# Fitting a helical minibinder to a Catonella glutaredoxin domain

The surface this binder covers on its target, a glutaredoxin domain-containing protein from Catonella, is a hydrophobic helix face edged with charged residues and flanked by loops.

Target: MIMMYGTDLCPDCVAAKKALEENGIEYKYLNITDSLGSMKQFLKLRDTKDAFQDVRGSGTSIGIPALITSPTEITLDWEGYIRSQK

Starting 70-residue binder: RRREDEDEEFEEILFDLDDDSEDARYILRELRRIARRAGGGSSAEILAILAAVRRLVMEEEKKKKEKKKS

Co-folded model of the target and the binder:
């Protein structure tokens, strides 16, 4: 089961949730604005994982929605992931 | 006063955080850094997220004050 970091304040996260549900993909939603702990967890991933290297460098976005597709794989391309699951 | 008053208020919140609030300090500092880099349209979303986190911090501080009164 995949996990998705995001917040309902982000339109792309809302769109990603809808797309996952429409395609019947089970996911756990980790709302980064639910608690300080949830936000800290996300920012530590953002600071350390290669999937976020472009957002850390350019700084134009926060890096959500972020899909954790396995213990070792993260993707910010949620549209590509969903396409690959067809 | 001036926009320095807004910065001073933010720094006061960070300074008054207790030991359990080092996470809040880290989070608010990082989100502010991201918002400065984003500029333009992307900054509105990040500022909304920052405001939500500031509210979480302020609500936790208010609850602590209420419990200490009892």
């Amino acid at each position: 089961m995949i996990m998705m970091y995001g917040t309902d304040l982000c339109p792309d996260c809302v769109a990603a949730k809808k797309a996952l549900e429409e395609n019947g993909i089970e996911y756990k939603y980790l709302n980064i604005t639910d608690s300080l702990g949830s936000m800290k967890q996300f920012l530590k991933l953002r600071d350390t994982k290669d999937a976020f290297q472009d957002v850390r460098g350019s700084g134009t976005s926060i890096g959500i929605p972020a899909l954790i597709t396995s213990p070792t794989e993260i993707t910010l391309d949620w549209e590509g992931y969903i396409r690959s699951q067809k | 006063r001036r926009r320095e008053d807004e910065d001073e208020e933010f720094e006061e919140i960070l300074f008054d955080l207790d030991d359990d609030s080092e996470d809040a300090r880290y989070i608010l500092r990082e989100l502010r850094r991201i918002a400065r880099r984003a500029g333009g349209g992307s900054s509105a979303e990040i500022l909304a997220i920052l405001a939500a986190v500031r509210r979480l911090v302020m609500e936790e501080e208010k609850k602590k004050k209420e419990k200490k009164k009892s």

The binder's second helix lies across target Leu36, Met39, Lys40 and Leu43 and reaches the Gly59–Ile62 loop, while its third helix covers target Thr33–Leu36 and the region around Cys10. Every structure and outcome here is computed rather than measured. Substitutions always refer to the binder.

## 1. Arg25Ala/Ile27Val/Glu30Lys

Ile27 sits against target Leu36, Met39, Lys40 and Leu43, Glu30 grazes Leu43, and Arg25 has no lasting contact. Set against the starting design, predicted affinity comes out even. Lys30 forms a salt bridge with target Asp47, while Val27 loses Leu36, so gain and loss may cancel. Nothing is kept.

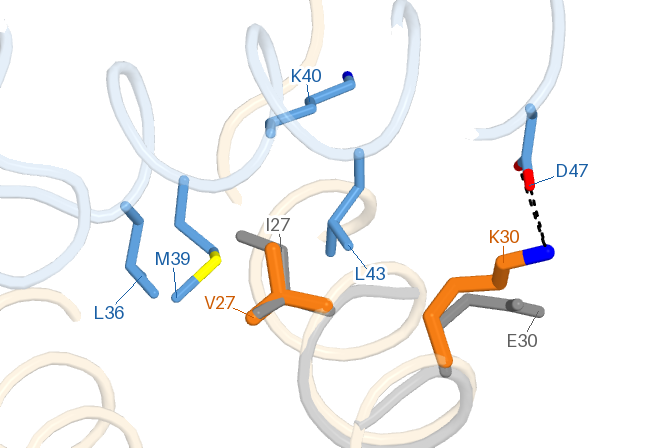
Ile27Val/Glu30Lys beside target Leu36, Leu43 and Asp47, with old side chains gray, new ones orange and target residues blue. Each close-up shows one of several predicted models, with close polar atoms joined by dashes; the description keeps to bonds found in a majority of the models.

## 2. Ile27Asp/Ile34Glu/Ala38Tyr

Ile27 covers the target's helix face, Ile34 touches its Arg46 and Ile62, and Ala38 meets its Gly59 and Thr60. Under these substitutions, computed affinity moves sharply downward. No reliable pose emerges, plausibly because two hydrophobic contacts become carboxylates, which are costly to bury.

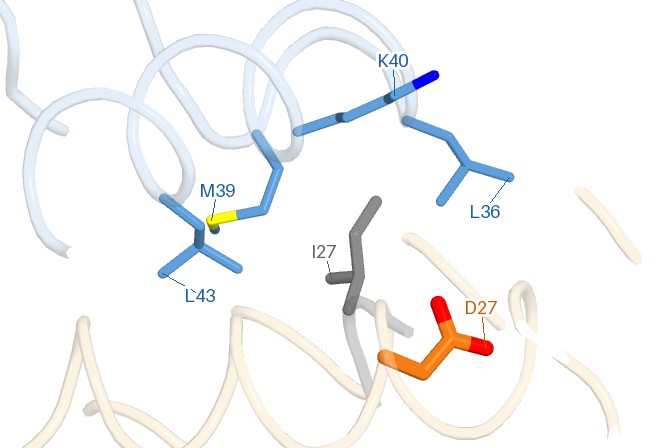
Ile27Asp overlaid on the earlier pose, near target Leu36, Met39, Lys40 and Leu43.

## 3. Ala38Tyr

Ala38 touches target Thr60 and shares a backbone hydrogen bond with Gly59. This change does not appreciably alter predicted affinity and is left behind. Tyr38 trades that bond for contact along target Gly59–Ser61. Its tolerance points to the acidic substitutions as the previous mutant's problem.

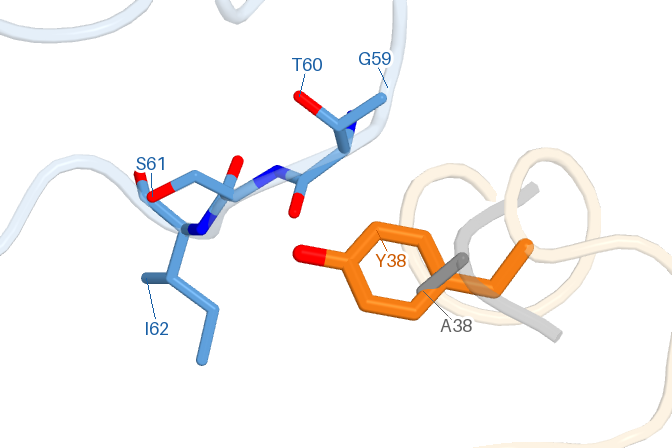
Ala38Tyr beside target Gly59–Ile62.

## 4. Ile34Ser/Arg37Tyr/Leu56Asn

Ile34 contacts target Arg46 and Ile62, Arg37 hydrogen-bonds to the target's Arg56 backbone, and Leu56 covers target Asp34–Leu36. With these substitutions included, the binder is expected to badly underperform the running best. Its placement becomes uncertain, perhaps because both interface helices lose hydrophobic surface.

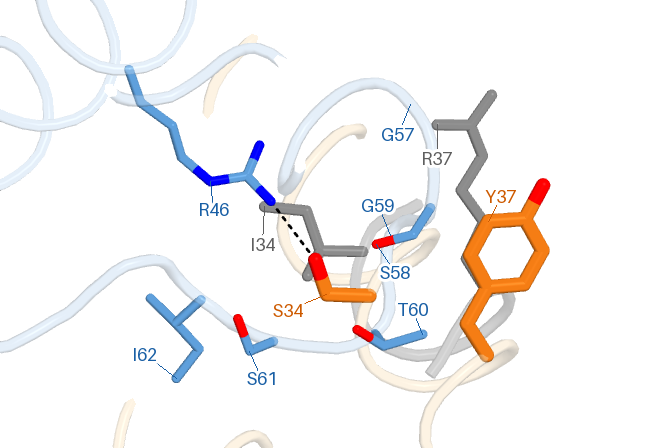
Arg37Tyr and Ile34Ser near target Arg46 and Gly57–Ile62.

## 5. Arg37Asn/Ser42Asn

Arg37 reaches target Arg56 and Gly59, and Ser42, in a binder loop, brushes target Thr60. The mutant is predicted to bind much as the running best does and is set aside. Asn37 loses the backbone hydrogen bond, but Asn42 makes one to target Thr60, possibly compensating.

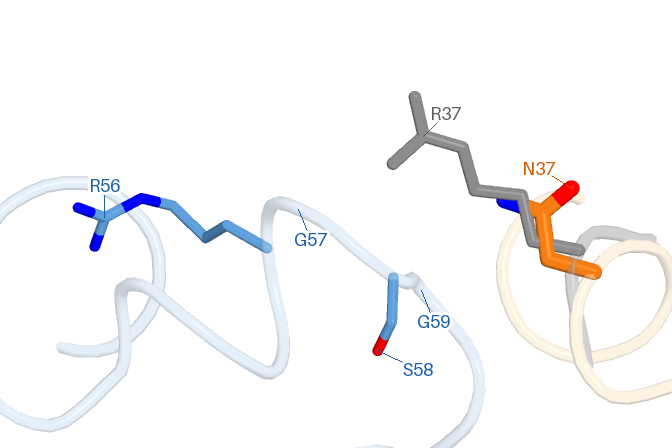
Arg37Asn beside target Arg56–Gly59.

## 6. Asp5Ser/Glu6Leu/Leu14Thr

These residues lie in or just before the first helix, without persistent target contacts. Modelled affinity comes out ahead, making this the running best. The new residues also stay off the target, although binder Tyr26 gains target Lys40 and Lys44 while some other contacts lapse. The contacts offer no clear explanation.

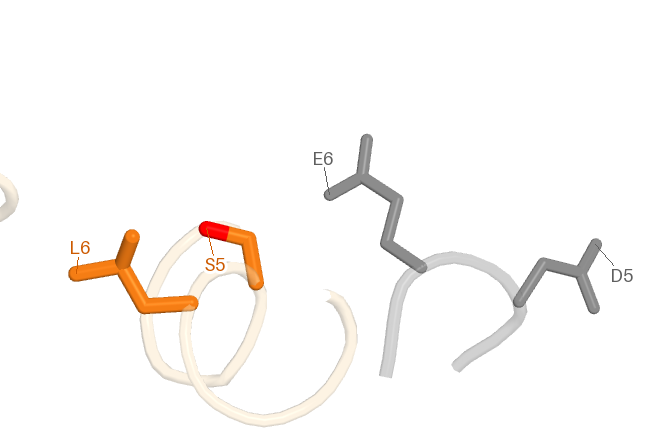
Asp5Ser and Glu6Leu, with the old binder overlaid on the new pose and no target residue nearby.

## 7. Val53Gly

Val53, in the third helix, only skims target Leu36 and Met39. Predicted affinity moves upward, and Gly53 is carried forward. Binder Leu31 gains target Met39 and binder Ile46 gains target Thr60, though other contacts disappear. Glycine usually destabilizes helices, but removing bulk here may let the binder settle differently.

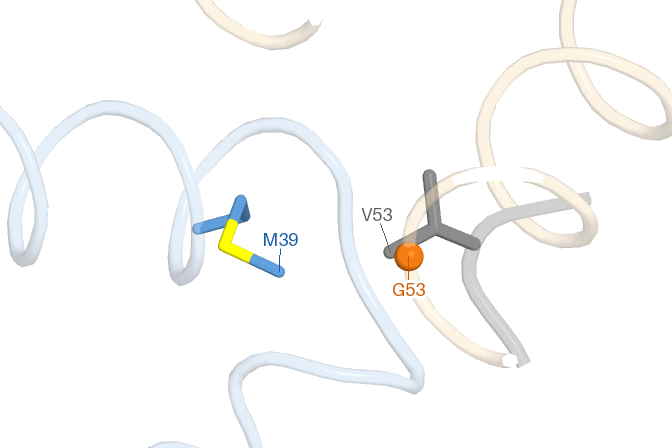
Val53Gly beside target Met39.

## 8. Ile34Val/Arg37Glu/Ile46Glu

Ile34 touches target Arg46, Arg37 bonds to the target's Arg56 backbone, and Ile46 rests on target Thr60 and Ile62. Together the changes greatly decrease computed affinity, leaving no dependable pose. Two new acids may suit this target loop poorly, though their effects are not separated.

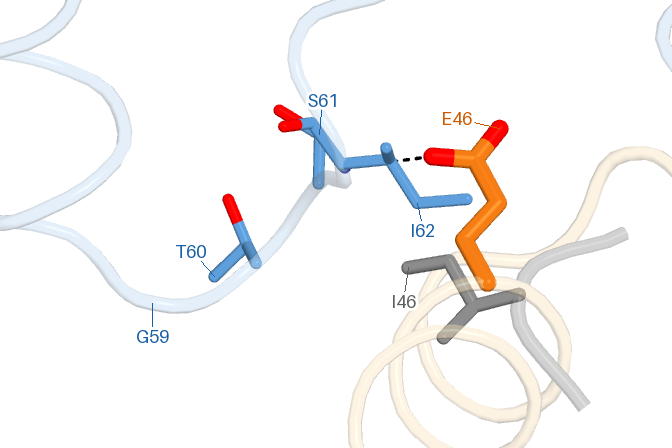
Ile46Glu beside target Gly59–Ile62.

## 9. Glu30Asp/Leu31Trp/Arg37Glu

Glu30 lies by target Leu43 and Asp47, Leu31 on target Met39, and Arg37 by target Arg56 and Gly59. With this trio, the binder is predicted to underperform the running best. Trp31 spreads toward target Ile32 and Glu37 pairs with target Arg46, but the pose shifts and binder Asp23 loses its salt bridge to target Lys40. The bulky indole may force that shift.

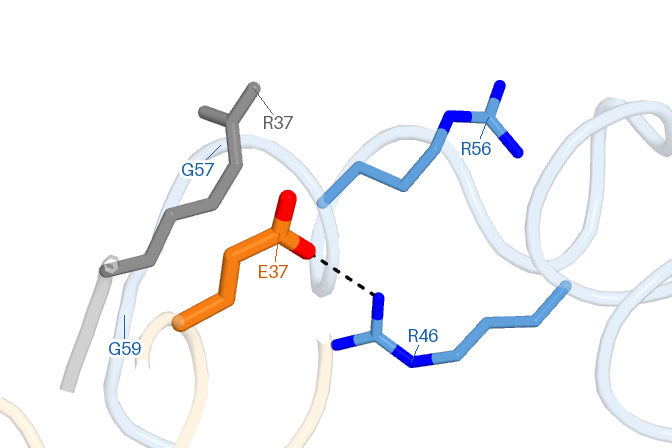
Arg37Glu near target Arg46, Arg56 and Gly59.

## 10. Ile27Tyr/Glu30Leu/Leu31Val

All three original residues contact the target helix between Leu36 and Leu43. This mutant is expected to bind less avidly than the running best. In a different pose, Tyr27 hydrogen-bonds to the target's Ile32 backbone, Val31 meets target Thr33, and Leu30 has no stable partner. Tyrosine may be too large for the original site.

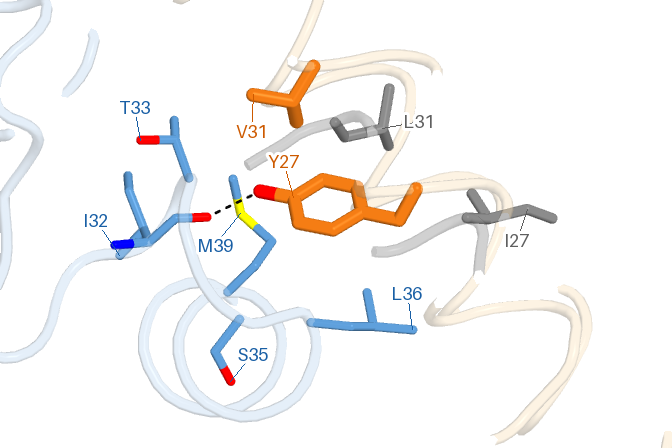
Ile27Tyr and Leu31Val near target Ile32, Thr33 and Met39, with the old binder overlaid on the new pose.

## 11. Leu31Asn/Arg33Lys/Arg37Gln

Leu31 touches target Met39, Arg33 pairs with target Asp47, and Arg37 bonds to the target's Arg56 backbone. Predicted affinity comes out far behind the running best. No convincing complex forms, possibly because a hydrophobic contact turns polar while both arginines give way to shorter side chains.

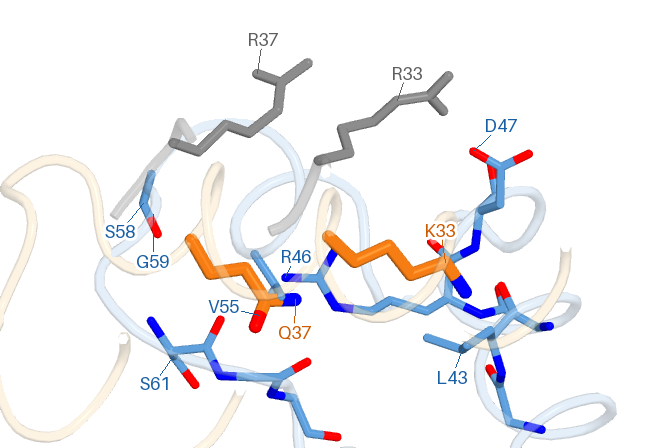
Arg37Gln and Arg33Lys overlaid on the earlier pose, near target Arg46, Asp47 and Gly59.

## 12. Ile46Glu

Ile46 rests against target Thr60 and Ile62. Under this single substitution, modelled affinity drops steeply. Glu46 still touches target Ile62, but the binder sits differently. A charged group probably cannot replace isoleucine's nonpolar fit, which could by itself account for mutant 8.

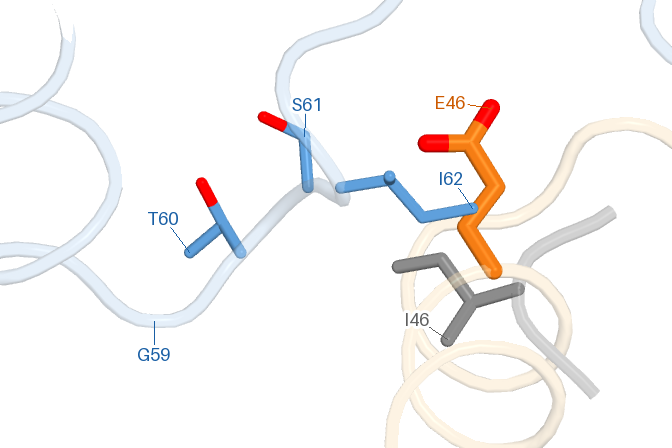
Ile46Glu alongside target Gly59, Thr60, Ser61 and Ile62.

## 13. Asp23Tyr/Val57Asp/Glu60Tyr

Asp23 forms a salt bridge with target Lys40, while Glu60 and, faintly, Val57 touch target Leu36. The combination severely decreases predicted affinity, and the pose is unresolved. Losing the ion pair and placing aspartate near leucine could both contribute.

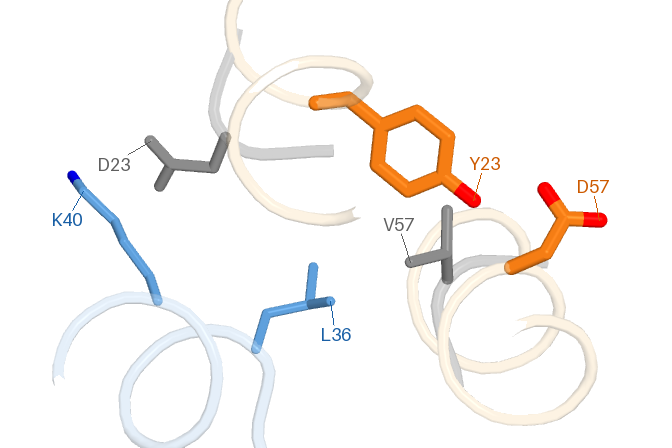
Val57Asp and Asp23Tyr overlaid on the earlier pose, near target Leu36 and Lys40.

## 14. Ile13Met/Ile27Val/Ser42Ala

Only Ile27 consistently touches the target, at Leu36, Met39, Lys40 and Leu43. With these substitutions, the binder is predicted to outbind the running best, and all are kept. Val27 retains those partners, and binder Ile34 regains target Ile62, though binder Leu31 loses target Met39. Subtle repacking may help, but valine also appeared in the neutral first mutant and cannot be credited alone.

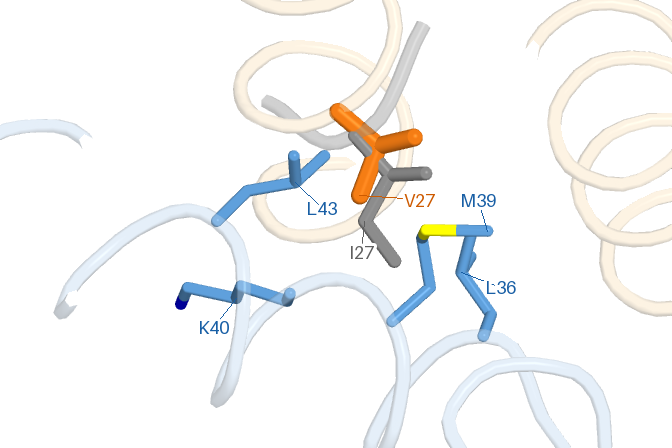
Ile27Val among target Leu36, Met39, Lys40 and Leu43.

## 15. Glu30Arg/Ile34Val/Ile46Glu

Glu30 contacts target Leu43 and Asp47, Ile34 target Arg46 and Ile62, and Ile46 target Thr60–Ile62. The mutant is expected to bind less avidly than the running best. Arg30 gains a salt bridge to target Asp47, but Val34 hardly reaches its partners and Glu46 keeps only Ile62. Lost packing seems to outweigh the ion pair.

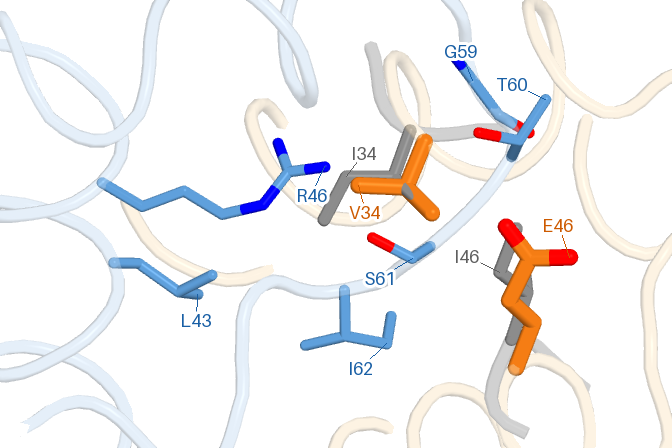
Ile46Glu and Ile34Val near target Arg46 and Gly59–Ile62.

## 16. Asp7Glu/Glu30Gln

Asp7 makes no lasting contact, while Glu30 touches target Leu43 and the similarly charged Asp47. Computed affinity comes out ahead, giving a new running best. Gln30 keeps both contacts and, along with binder Tyr26, hydrogen-bonds to target Asp47. Relief of charge repulsion is plausible, although Glu7, still off the interface, may contribute.

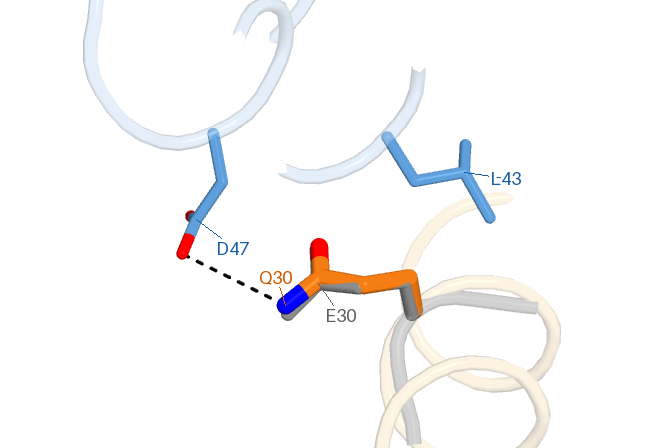
Glu30Gln beside target Leu43 and Asp47.

## 17. Ile46Glu

In this background, Ile46 spans target Thr60, Ser61 and Ile62. Predicted affinity moves downward. Glu46 hydrogen-bonds to the target's Ser61 backbone, but binder Glu45 loses its backbone bond and packing with target Ile62. The new bond probably cannot repay the cost of drawing a carboxylate out of water.

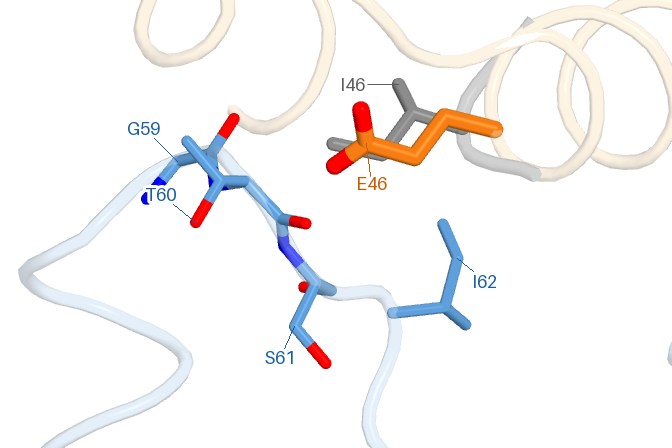
Ile46Glu at the target's Gly59–Ile62 loop.

## 18. Glu9Ala/Ile46Glu

Glu9 has no regular target partner, and Ile46 covers target Thr60–Ile62. The pair decreases modelled affinity. Ala9 stays off the interface, and Glu46 touches target Thr60 and Ile62 but loses Ser61. Given the single mutants, glutamate is the likely cause.

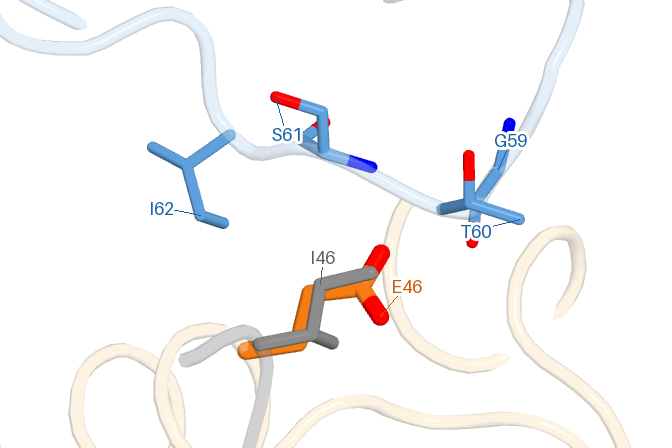
Ile46Glu next to target Gly59–Ile62.

## What this target wants from a binder

The overall best is mutant 16, predicted to bind far better than the start, with a confidently modelled interface. It carries Asp5Ser/Glu6Leu/Asp7Glu/Ile13Met/Leu14Thr/Ile27Val/Glu30Gln/Ser42Ala/Val53Gly.

Final binder: RRRESLEEEFEEMTFDLDDDSEDARYVLRQLRRIARRAGGGASAEILAILAAGRRLVMEEEKKKKEKKKS

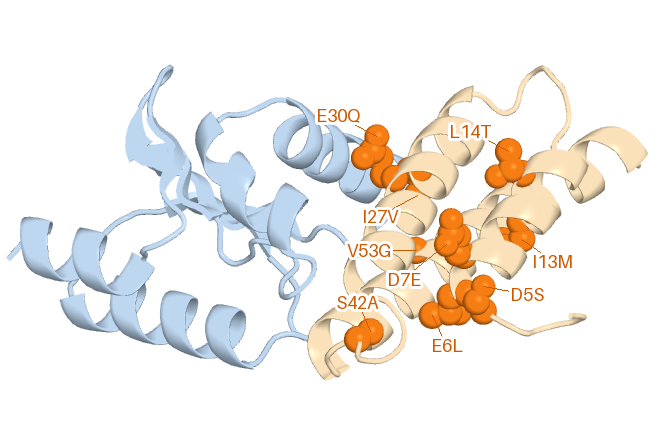
The final complex, with the target pale blue, the binder pale orange and side chains that differ from the start as orange spheres.

The predictions favor an aliphatic center: binder Val27 on the target's Leu36/Met39/Leu43 face, binder Leu56 by target Thr33 and Leu36, and binder Ile34, Ile46 and Ile49 around target Ile62. Single substitutions support isoleucine over glutamate at binder position 46 and glycine over valine at 53, while the other preferences rest on combined changes or contacts.

At the rim, they favor complementary polar groups. Binder Asp23 pairs with target Lys40, and binder Tyr26, Gln30 and Arg33 surround target Asp47. Binder Arg37 and Glu45 hydrogen-bond to the target backbone at Arg56 and Ile62, respectively.

The clearest thing to avoid is glutamate at binder position 46. More tentatively, the predictions disfavor polar replacements at 27, 31, 34 and 56, and large aromatics at 27 and 31. Here, a new salt bridge or hydrogen bond does not by itself mean better predicted binding, especially when packing is lost to make it.